# Fitting a nanobody to an acidic surface

A surface rich in carboxylates poses a chemical problem: a binder that covers these groups displaces their water and must offer hydrogen bonds or opposite charges in return. The target here, a bacterial DUF2442 domain-containing protein, mixed such groups with nonpolar patches. All structures and binding outcomes described below were predicted by computer rather than measured.

Target sequence: MDDVDLDVYPTDPVKVEAREGLSIWLEFADGASGRVDLSHLADVPIFSAWHKREFFESVHINDDFAIEWDEMLQLCPDSMYLRVTGKSAEEVFPRSKGAPVDA

Starting nanobody: EVQLVESGGGLVQAGESLRLSCAASGSISEMSLPGWYRQPPGKQREGVAAITGYGRTRYAESVKGRFAISKANAKNTVYLQMNSLRPEDTAVYYCKVLRGYIAYWGQGTQVTVSS

Predicted structure:
Amino acid sequence: MDDVDLDVYPTDPVKVEAREGLSIWLEFADGASGRVDLSHLADVPIFSAWHKREFFESVHINDDFAIEWDEMLQLCPDSMYLRVTGKSAEEVFPRSKGAPVDA
Amino acid sequence: EVQLVESGGGLVQAGESLRLSCAASGSISEMSLPGWYRQPPGKQREGVAAITGYGRTRYAESVKGRFAISKANAKNTVYLQMNSLRPEDTAVYYCKVLRGYIAYWGQGTQVTVSS
């Protein structure tokens, strides 16, 4: 059985790019795309590293499809999808069961 | 601030099972991308399993079919059921969650699988 690349969901990010003014551009597997402004977080001390341009530009998508700068600074991909598309969670995702998946 | 405490690690023989628990200091329903990572001896930390939004799961290829991630919101706990353990599963296992654009990590729990 071939298990390679079975985990990509339509709402997963496929591209991230740093843009001007502490913004990022995101593209998702279903074709949605948009710019997200993160400047409102810039004054919080844990995010102060974003003022270093080279650090901000290091943003990438990690193995969990989180939008990542380092081990601490990461964005949830599903939250970013909802923010880019303006859709509600109920509109995009099936109702979550919240419990462990049983056989 | 979120604190995570892993437990359930230990020494087992190949083929045995372990269940790891990760207790969170806050409501895990308000946290995203709960997951398990591991750092094998002399290697970099690698992703093992994660719960993506709304109950979807993701696994490293090396653990598919053997490991299962789950969570219990009422207990604020994330679990990793590890079956059919192999010596190469030996690592320090860490749990991680995201909250407020910040990843929080546990201190880690050692899993050692002897042949």

Each candidate was made by editing the baseline, the best nanobody so far, and was compared with it.

## CDR2 and the target's aspartates

The first candidate carried G55N/R58F in the binder's CDR2 loop. Gly55 had no steady contact, whereas Arg58 formed a salt bridge with target Asp12, packed against Asp7 and Phe65, and hydrogen-bonded to the Asp7 and Asp64 backbones. The variant was expected to bind far less tightly. It could not be placed reliably, but phenylalanine cannot supply those polar interactions, a plausible cause.

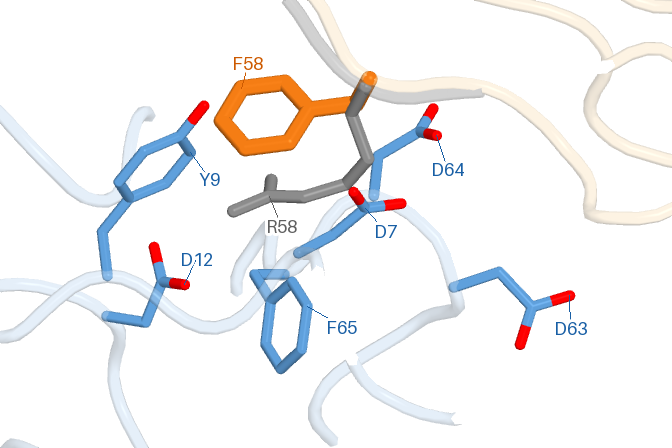
R58F laid onto the baseline pose, with the old side chain gray, the new one orange, and target residues including Asp7, Asp12 and Phe65 blue. Only one of the repeated predictions is pictured each time, with dashes for its possible hydrogen bonds; the description keeps to bonds found in a majority of the models.

Y54R/R58K changed the same arginine along with Tyr54, which rested against target Ser96. The pair made for a worse predicted binder, with no dependable pose. Lysine kept the charge, so arginine's shape may have mattered, although the Tyr54 edit could equally have been responsible.

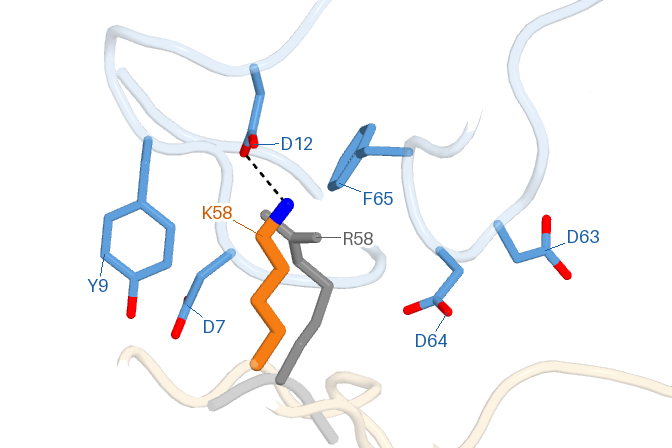
R58K near target Asp7, Asp12 and Phe65.

T52K/R56G moved a positive charge along CDR2. Thr52 grazed target Tyr9 and Asp78, while Arg56 packed against Tyr9, hydrogen-bonded to Thr11 and paired with Asp78. The modelled interaction roughly matched that of the baseline, which was retained. Lys52 lay against target Tyr9 and formed salt bridges with Asp12 and Asp78, apparently compensating for the lost arginine.

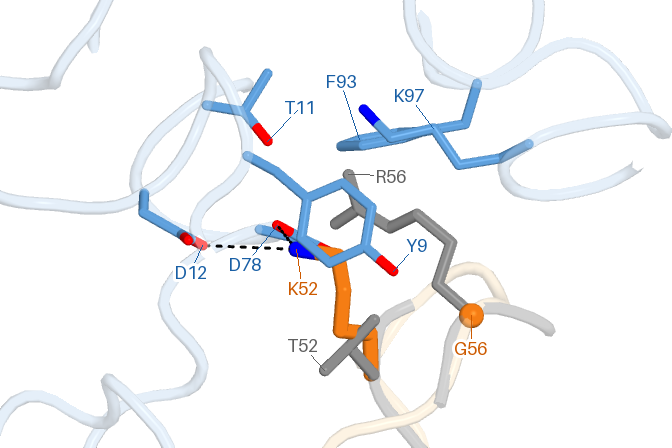
T52K/R56G near target Tyr9, Asp12 and Asp78.

## The loops around target Asp64 and Gln74

L33G/K96F altered CDR1 and CDR3. Leu33 touched target Asp64 and Ala66, and Lys96 made a salt bridge to Asp64 and a hydrogen bond to Gln74. The prediction read as a large loss in affinity. No reliable pose emerged, but lost packing and an uncompensated carboxylate were both reasonable explanations.

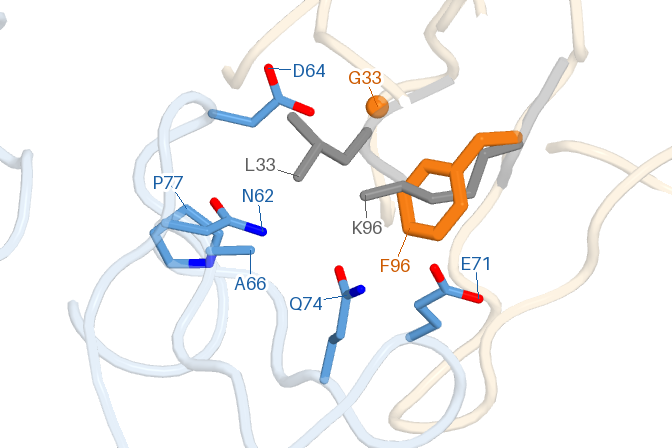
L33G/K96F laid onto the baseline pose, near target Asp64, Ala66 and Gln74.

L33N/Y54D put short polar side chains where Leu33 met target Asp64 and Ala66 and Tyr54 met Ser96. This variant was expected to bind less tightly, and its placement was uncertain. Both edits removed packing surface, and another carboxylate may have been unwelcome on an acidic target.

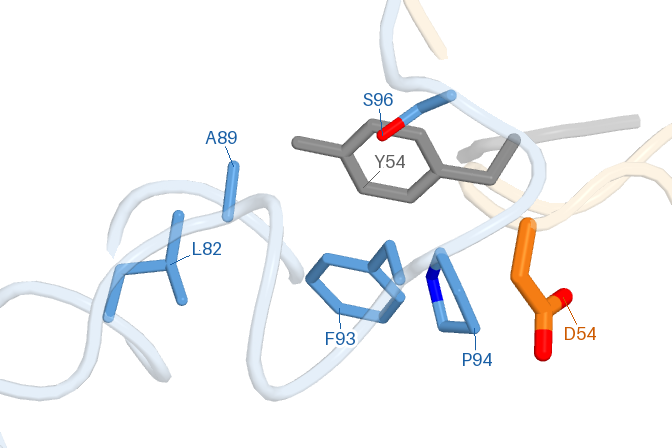
Y54D near target Leu82, Phe93 and Ser96.

A50K/L98Q replaced Ala50 in CDR2, which grazed target Asp64, and Leu98 in CDR3, which covered Gln74 and Cys76. The result was a far worse predicted binder without a trustworthy pose. Lysine may have lacked room despite its complementary charge, or glutamine may have packed poorly.

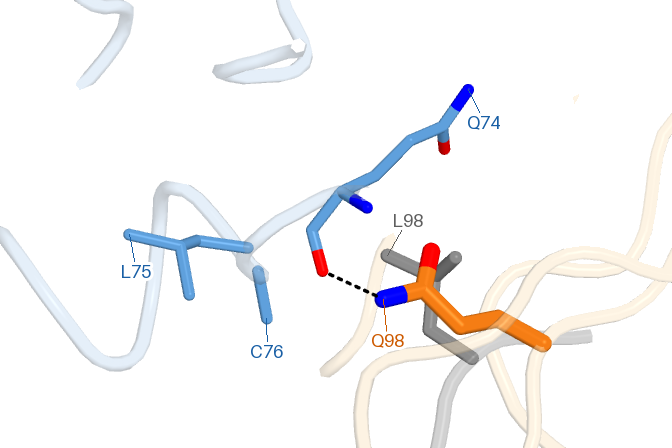
L98Q beside target Gln74, Leu75 and Cys76.

Y54I/A103T introduced two beta-branched residues. Tyr54 touched target Ser96, while Ala103 in CDR3 lay against Met72 and Gln74 and shared a backbone hydrogen bond with Met72. The computed interaction was far weaker. Its geometry remained unclear, though branching at position 103 could have disturbed the backbone pairing.

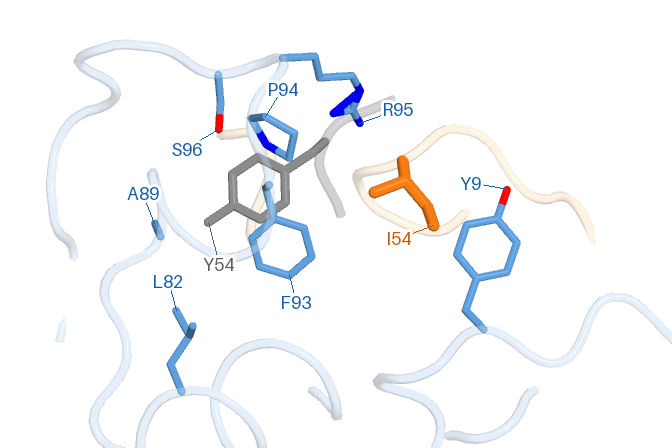
Y54I near target Leu82, Phe93 and Ser96.

A50K/K96N added a lysine where Ala50 brushed target Asp64 and removed the one that engaged Asp64 and Gln74. The prediction pointed to a loss in affinity, with no settled pose. The relocated charge apparently could not stand in for Lys96.

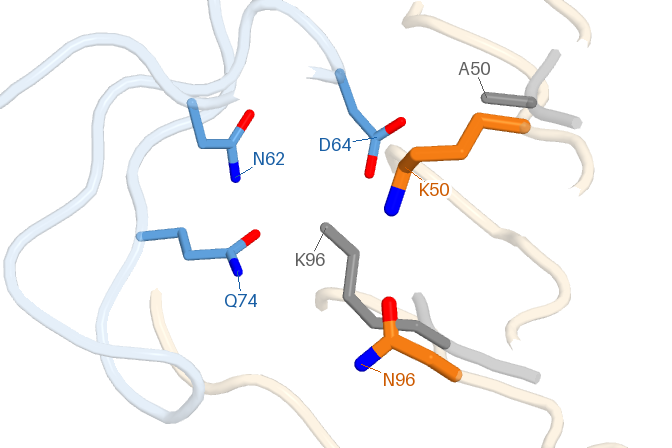
A50K/K96N near target Asn62, Asp64 and Gln74.

L33W/T52K enlarged Leu33, against target Asp64 and Ala66, and Thr52, in light contact with Tyr9 and Asp78. The variant was expected to bind less tightly and could not be positioned confidently. Tryptophan's bulk was suspect, but Lys52 had been tolerated only with Arg56 removed, so either edit could have contributed.

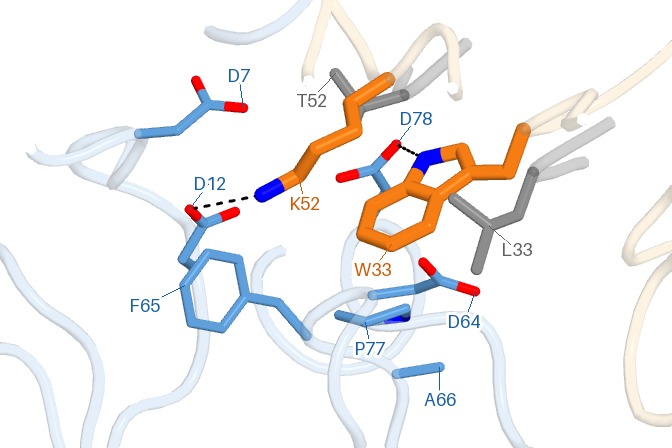
L33W/T52K near target Asp64, Ala66 and Asp78.

## The target segment from Cys76 to Ser79

G53E/L98I changed Gly53 in CDR2, whose backbone hydrogen-bonded to target Asp78, and Leu98, over Gln74 and Cys76. The pair made for a better predicted binder and became the baseline. In a shifted pose, Glu53 packed along target Cys76, Asp78 and Ser79, hydrogen-bonding to Ser79 and to the backbones of Asp78 and Ser79. Ile98 touched only Cys76, while binder Tyr54 gained target Asp78 and Leu82, and binder Arg58 reached target Leu6. These additions may have outweighed repulsion between Glu53 and target Asp78.

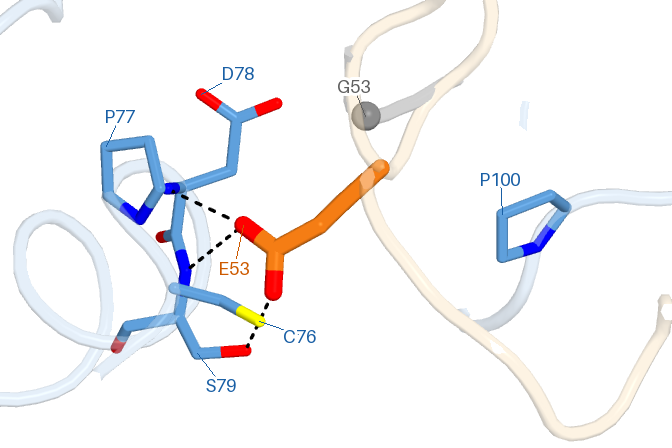
G53E beside target Cys76, Asp78 and Ser79.

E53G/G55D removed that glutamate from the Cys76 to Ser79 segment and placed an aspartate at Gly55, which had no lasting contact. The modelled interaction was weaker than the new baseline's. Gly53 kept only a backbone hydrogen bond to target Asp78, and Asp55 found no partner. Although binder Ser32 regained target Cys76, Ile98 left it and Tyr54 left Asp78. The acid seemed to contribute little at its new location.

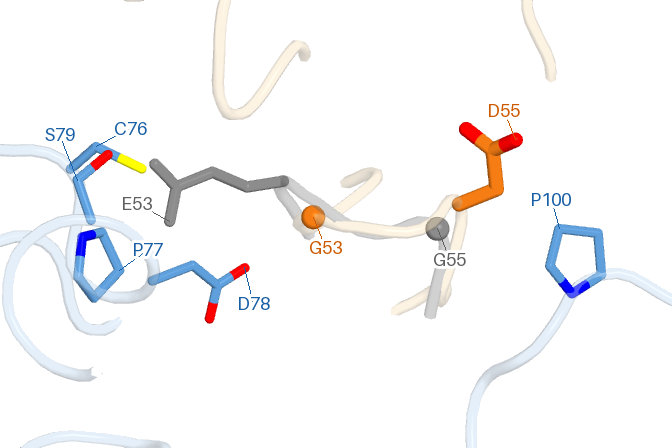
E53G/G55D near target Cys76, Asp78 and Ser79.

P34L/I98L replaced Pro34 in CDR1, which made no steady contact, and restored leucine where Ile98 touched target Cys76. The prediction indicated a large gain in affinity, and both edits were carried forward. Leu98 spanned target Gln74, Leu75 and Cys76, and binder Ser32 and Thr52 packed against Cys76 and Asp78 respectively, while Glu53 gave up several contacts. Leucine may have fitted position 98 better. Leu34 still lacked a steady target contact, so any contribution from it was presumably indirect.

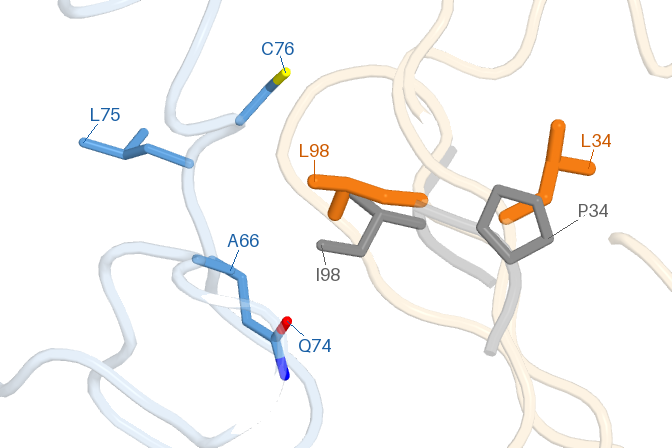
P34L/I98L with target Ala66, Gln74, Leu75 and Cys76.

## The nonpolar patch and the CDR3 strand pairing

A50Q/Y54K changed Ala50, still grazing target Asp64, and Tyr54, now nestled among Asp78, Leu82, Ala89 and Phe93. The variant was expected to bind far less tightly. Gln50 hydrogen-bonded to the target's Asp64 backbone, but the pose shifted and binder Leu33 lost Asp64 and Pro77. Lys54 kept target Phe93 and made a backbone hydrogen bond with Ser96, yet sat near the like-charged Arg95. Lost packing and repulsion probably outweighed the new bonds.

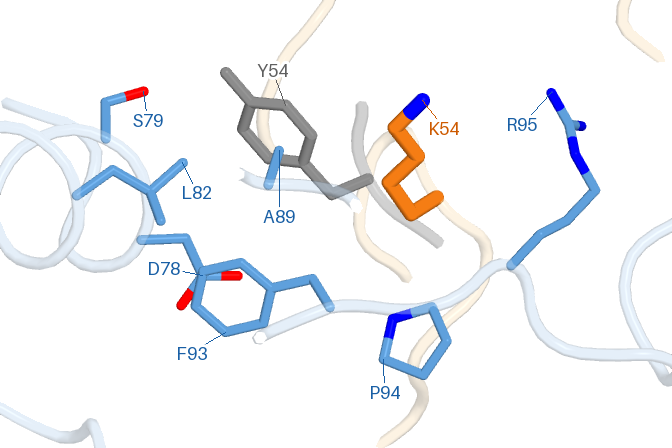
Y54K near target Leu82, Phe93 and Arg95.

I102Y/A103F put aromatic rings into CDR3, where Ile102 touched target Ile46 and Met72, and Ala103 paired with the Met72 backbone. This made for a far worse predicted binder. No convincing pose was found, perhaps because the rings crowded the closely paired backbones.

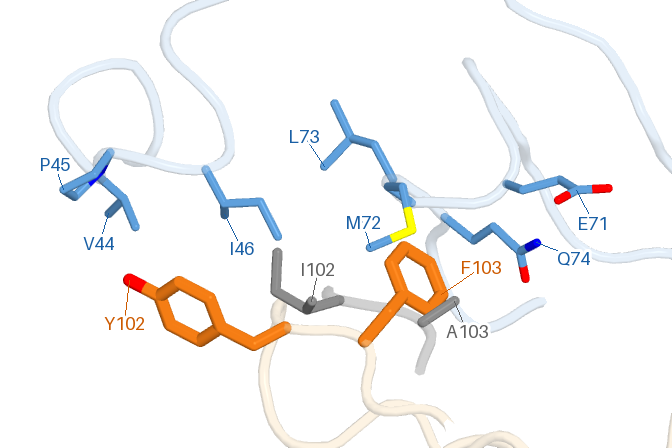
I102Y/A103F near target Ile46, Met72 and Gln74.

L33Y/L98E replaced Leu33, now against target Asp64 and Pro77, and Leu98, across Gln74 to Cys76. The computed interaction was far weaker and its arrangement uncertain. Tyrosine may have been too large, and covering a glutamate without a partner is generally costly.

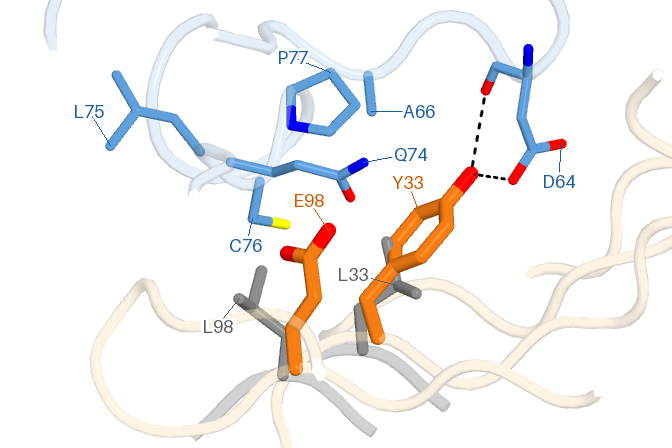
L33Y/L98E near target Asp64, Gln74, Cys76 and Pro77.

T52I/G100S altered Thr52, which touched target Cys76 and hydrogen-bonded to Asp78, and Gly100 in CDR3, which skimmed Gln74. The prediction read as a large loss in affinity. Ile52 met target Asp78 without the hydrogen bond, Ser100 gained nothing, and binder Leu33 lost target Pro77. The missing hydroxyl or the loss of glycine's flexibility may have mattered, but these modest contact changes did not fully explain the drop.

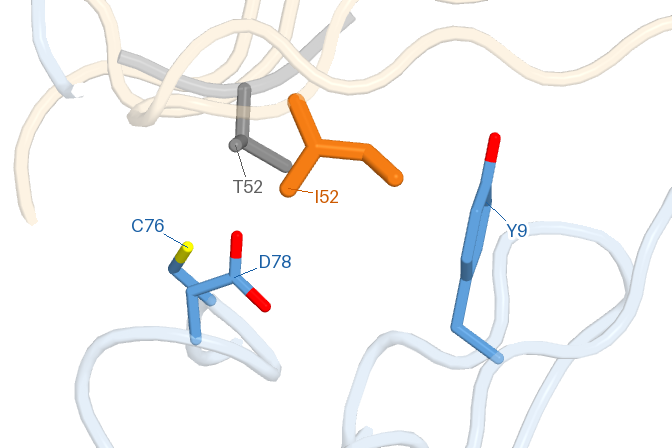
T52I beside target Tyr9, Cys76 and Asp78.

L33N/A103H changed the leucine against target Asp64 and Pro77 and the alanine paired with Met72. The variant was expected to bind far less tightly and had no reliable pose. As before, position 33 may have needed a medium aliphatic side chain and position 103 a small one.

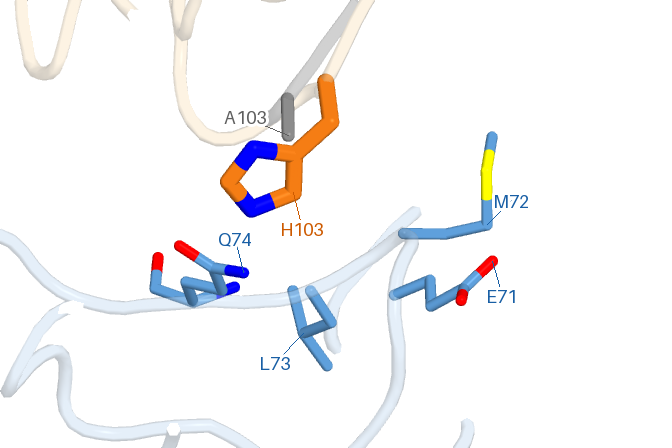
A103H beside target Glu71, Met72 and Gln74.

## The interface as a whole

The best design came from the P34L/I98L candidate. With Leu98 restored, it differed from the start only by P34L/G53E. It was predicted to bind far better than the starting nanobody, with moderate confidence in the modelled interface.

Final nanobody: EVQLVESGGGLVQAGESLRLSCAASGSISEMSLLGWYRQPPGKQREGVAAITEYGRTRYAESVKGRFAISKANAKNTVYLQMNSLRPEDTAVYYCKVLRGYIAYWGQGTQVTVSS

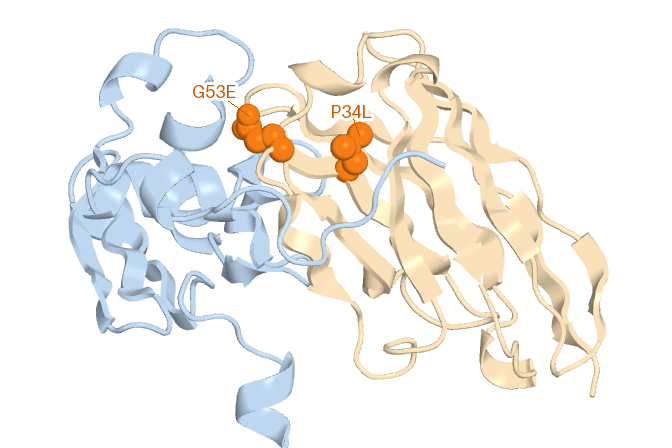
The final complex, with the target pale blue, the binder pale orange, and the changed side chains Leu34 and Glu53 as orange spheres.

The predictions favored a binder that met the target's acids with cations and hydrogen bond donors: Lys96 and Tyr37 at target Asp64, Arg56 and Arg58 at Asp12, and Arg58 and Thr52 at Asp78. For packing, they favored leucines at binder positions 33 and 98 and a tyrosine at 54, against target Leu82, Ala89 and Phe93. Binder Tyr101 and a compact Ala103 paired with the backbone of target Gln74 and Met72. Leu34 and Glu53 were favored together, possibly for how they positioned the loops.

Because edits came in pairs, single-position lessons remained inferences. The predictions argued against enlarging binder Ala50 or Ala103, replacing Leu33, Tyr54, Arg58 or Lys96, or making position 98 polar. Even on this acidic target, positive charge appeared useful only where it could reach a carboxylate without disturbing the packing around it.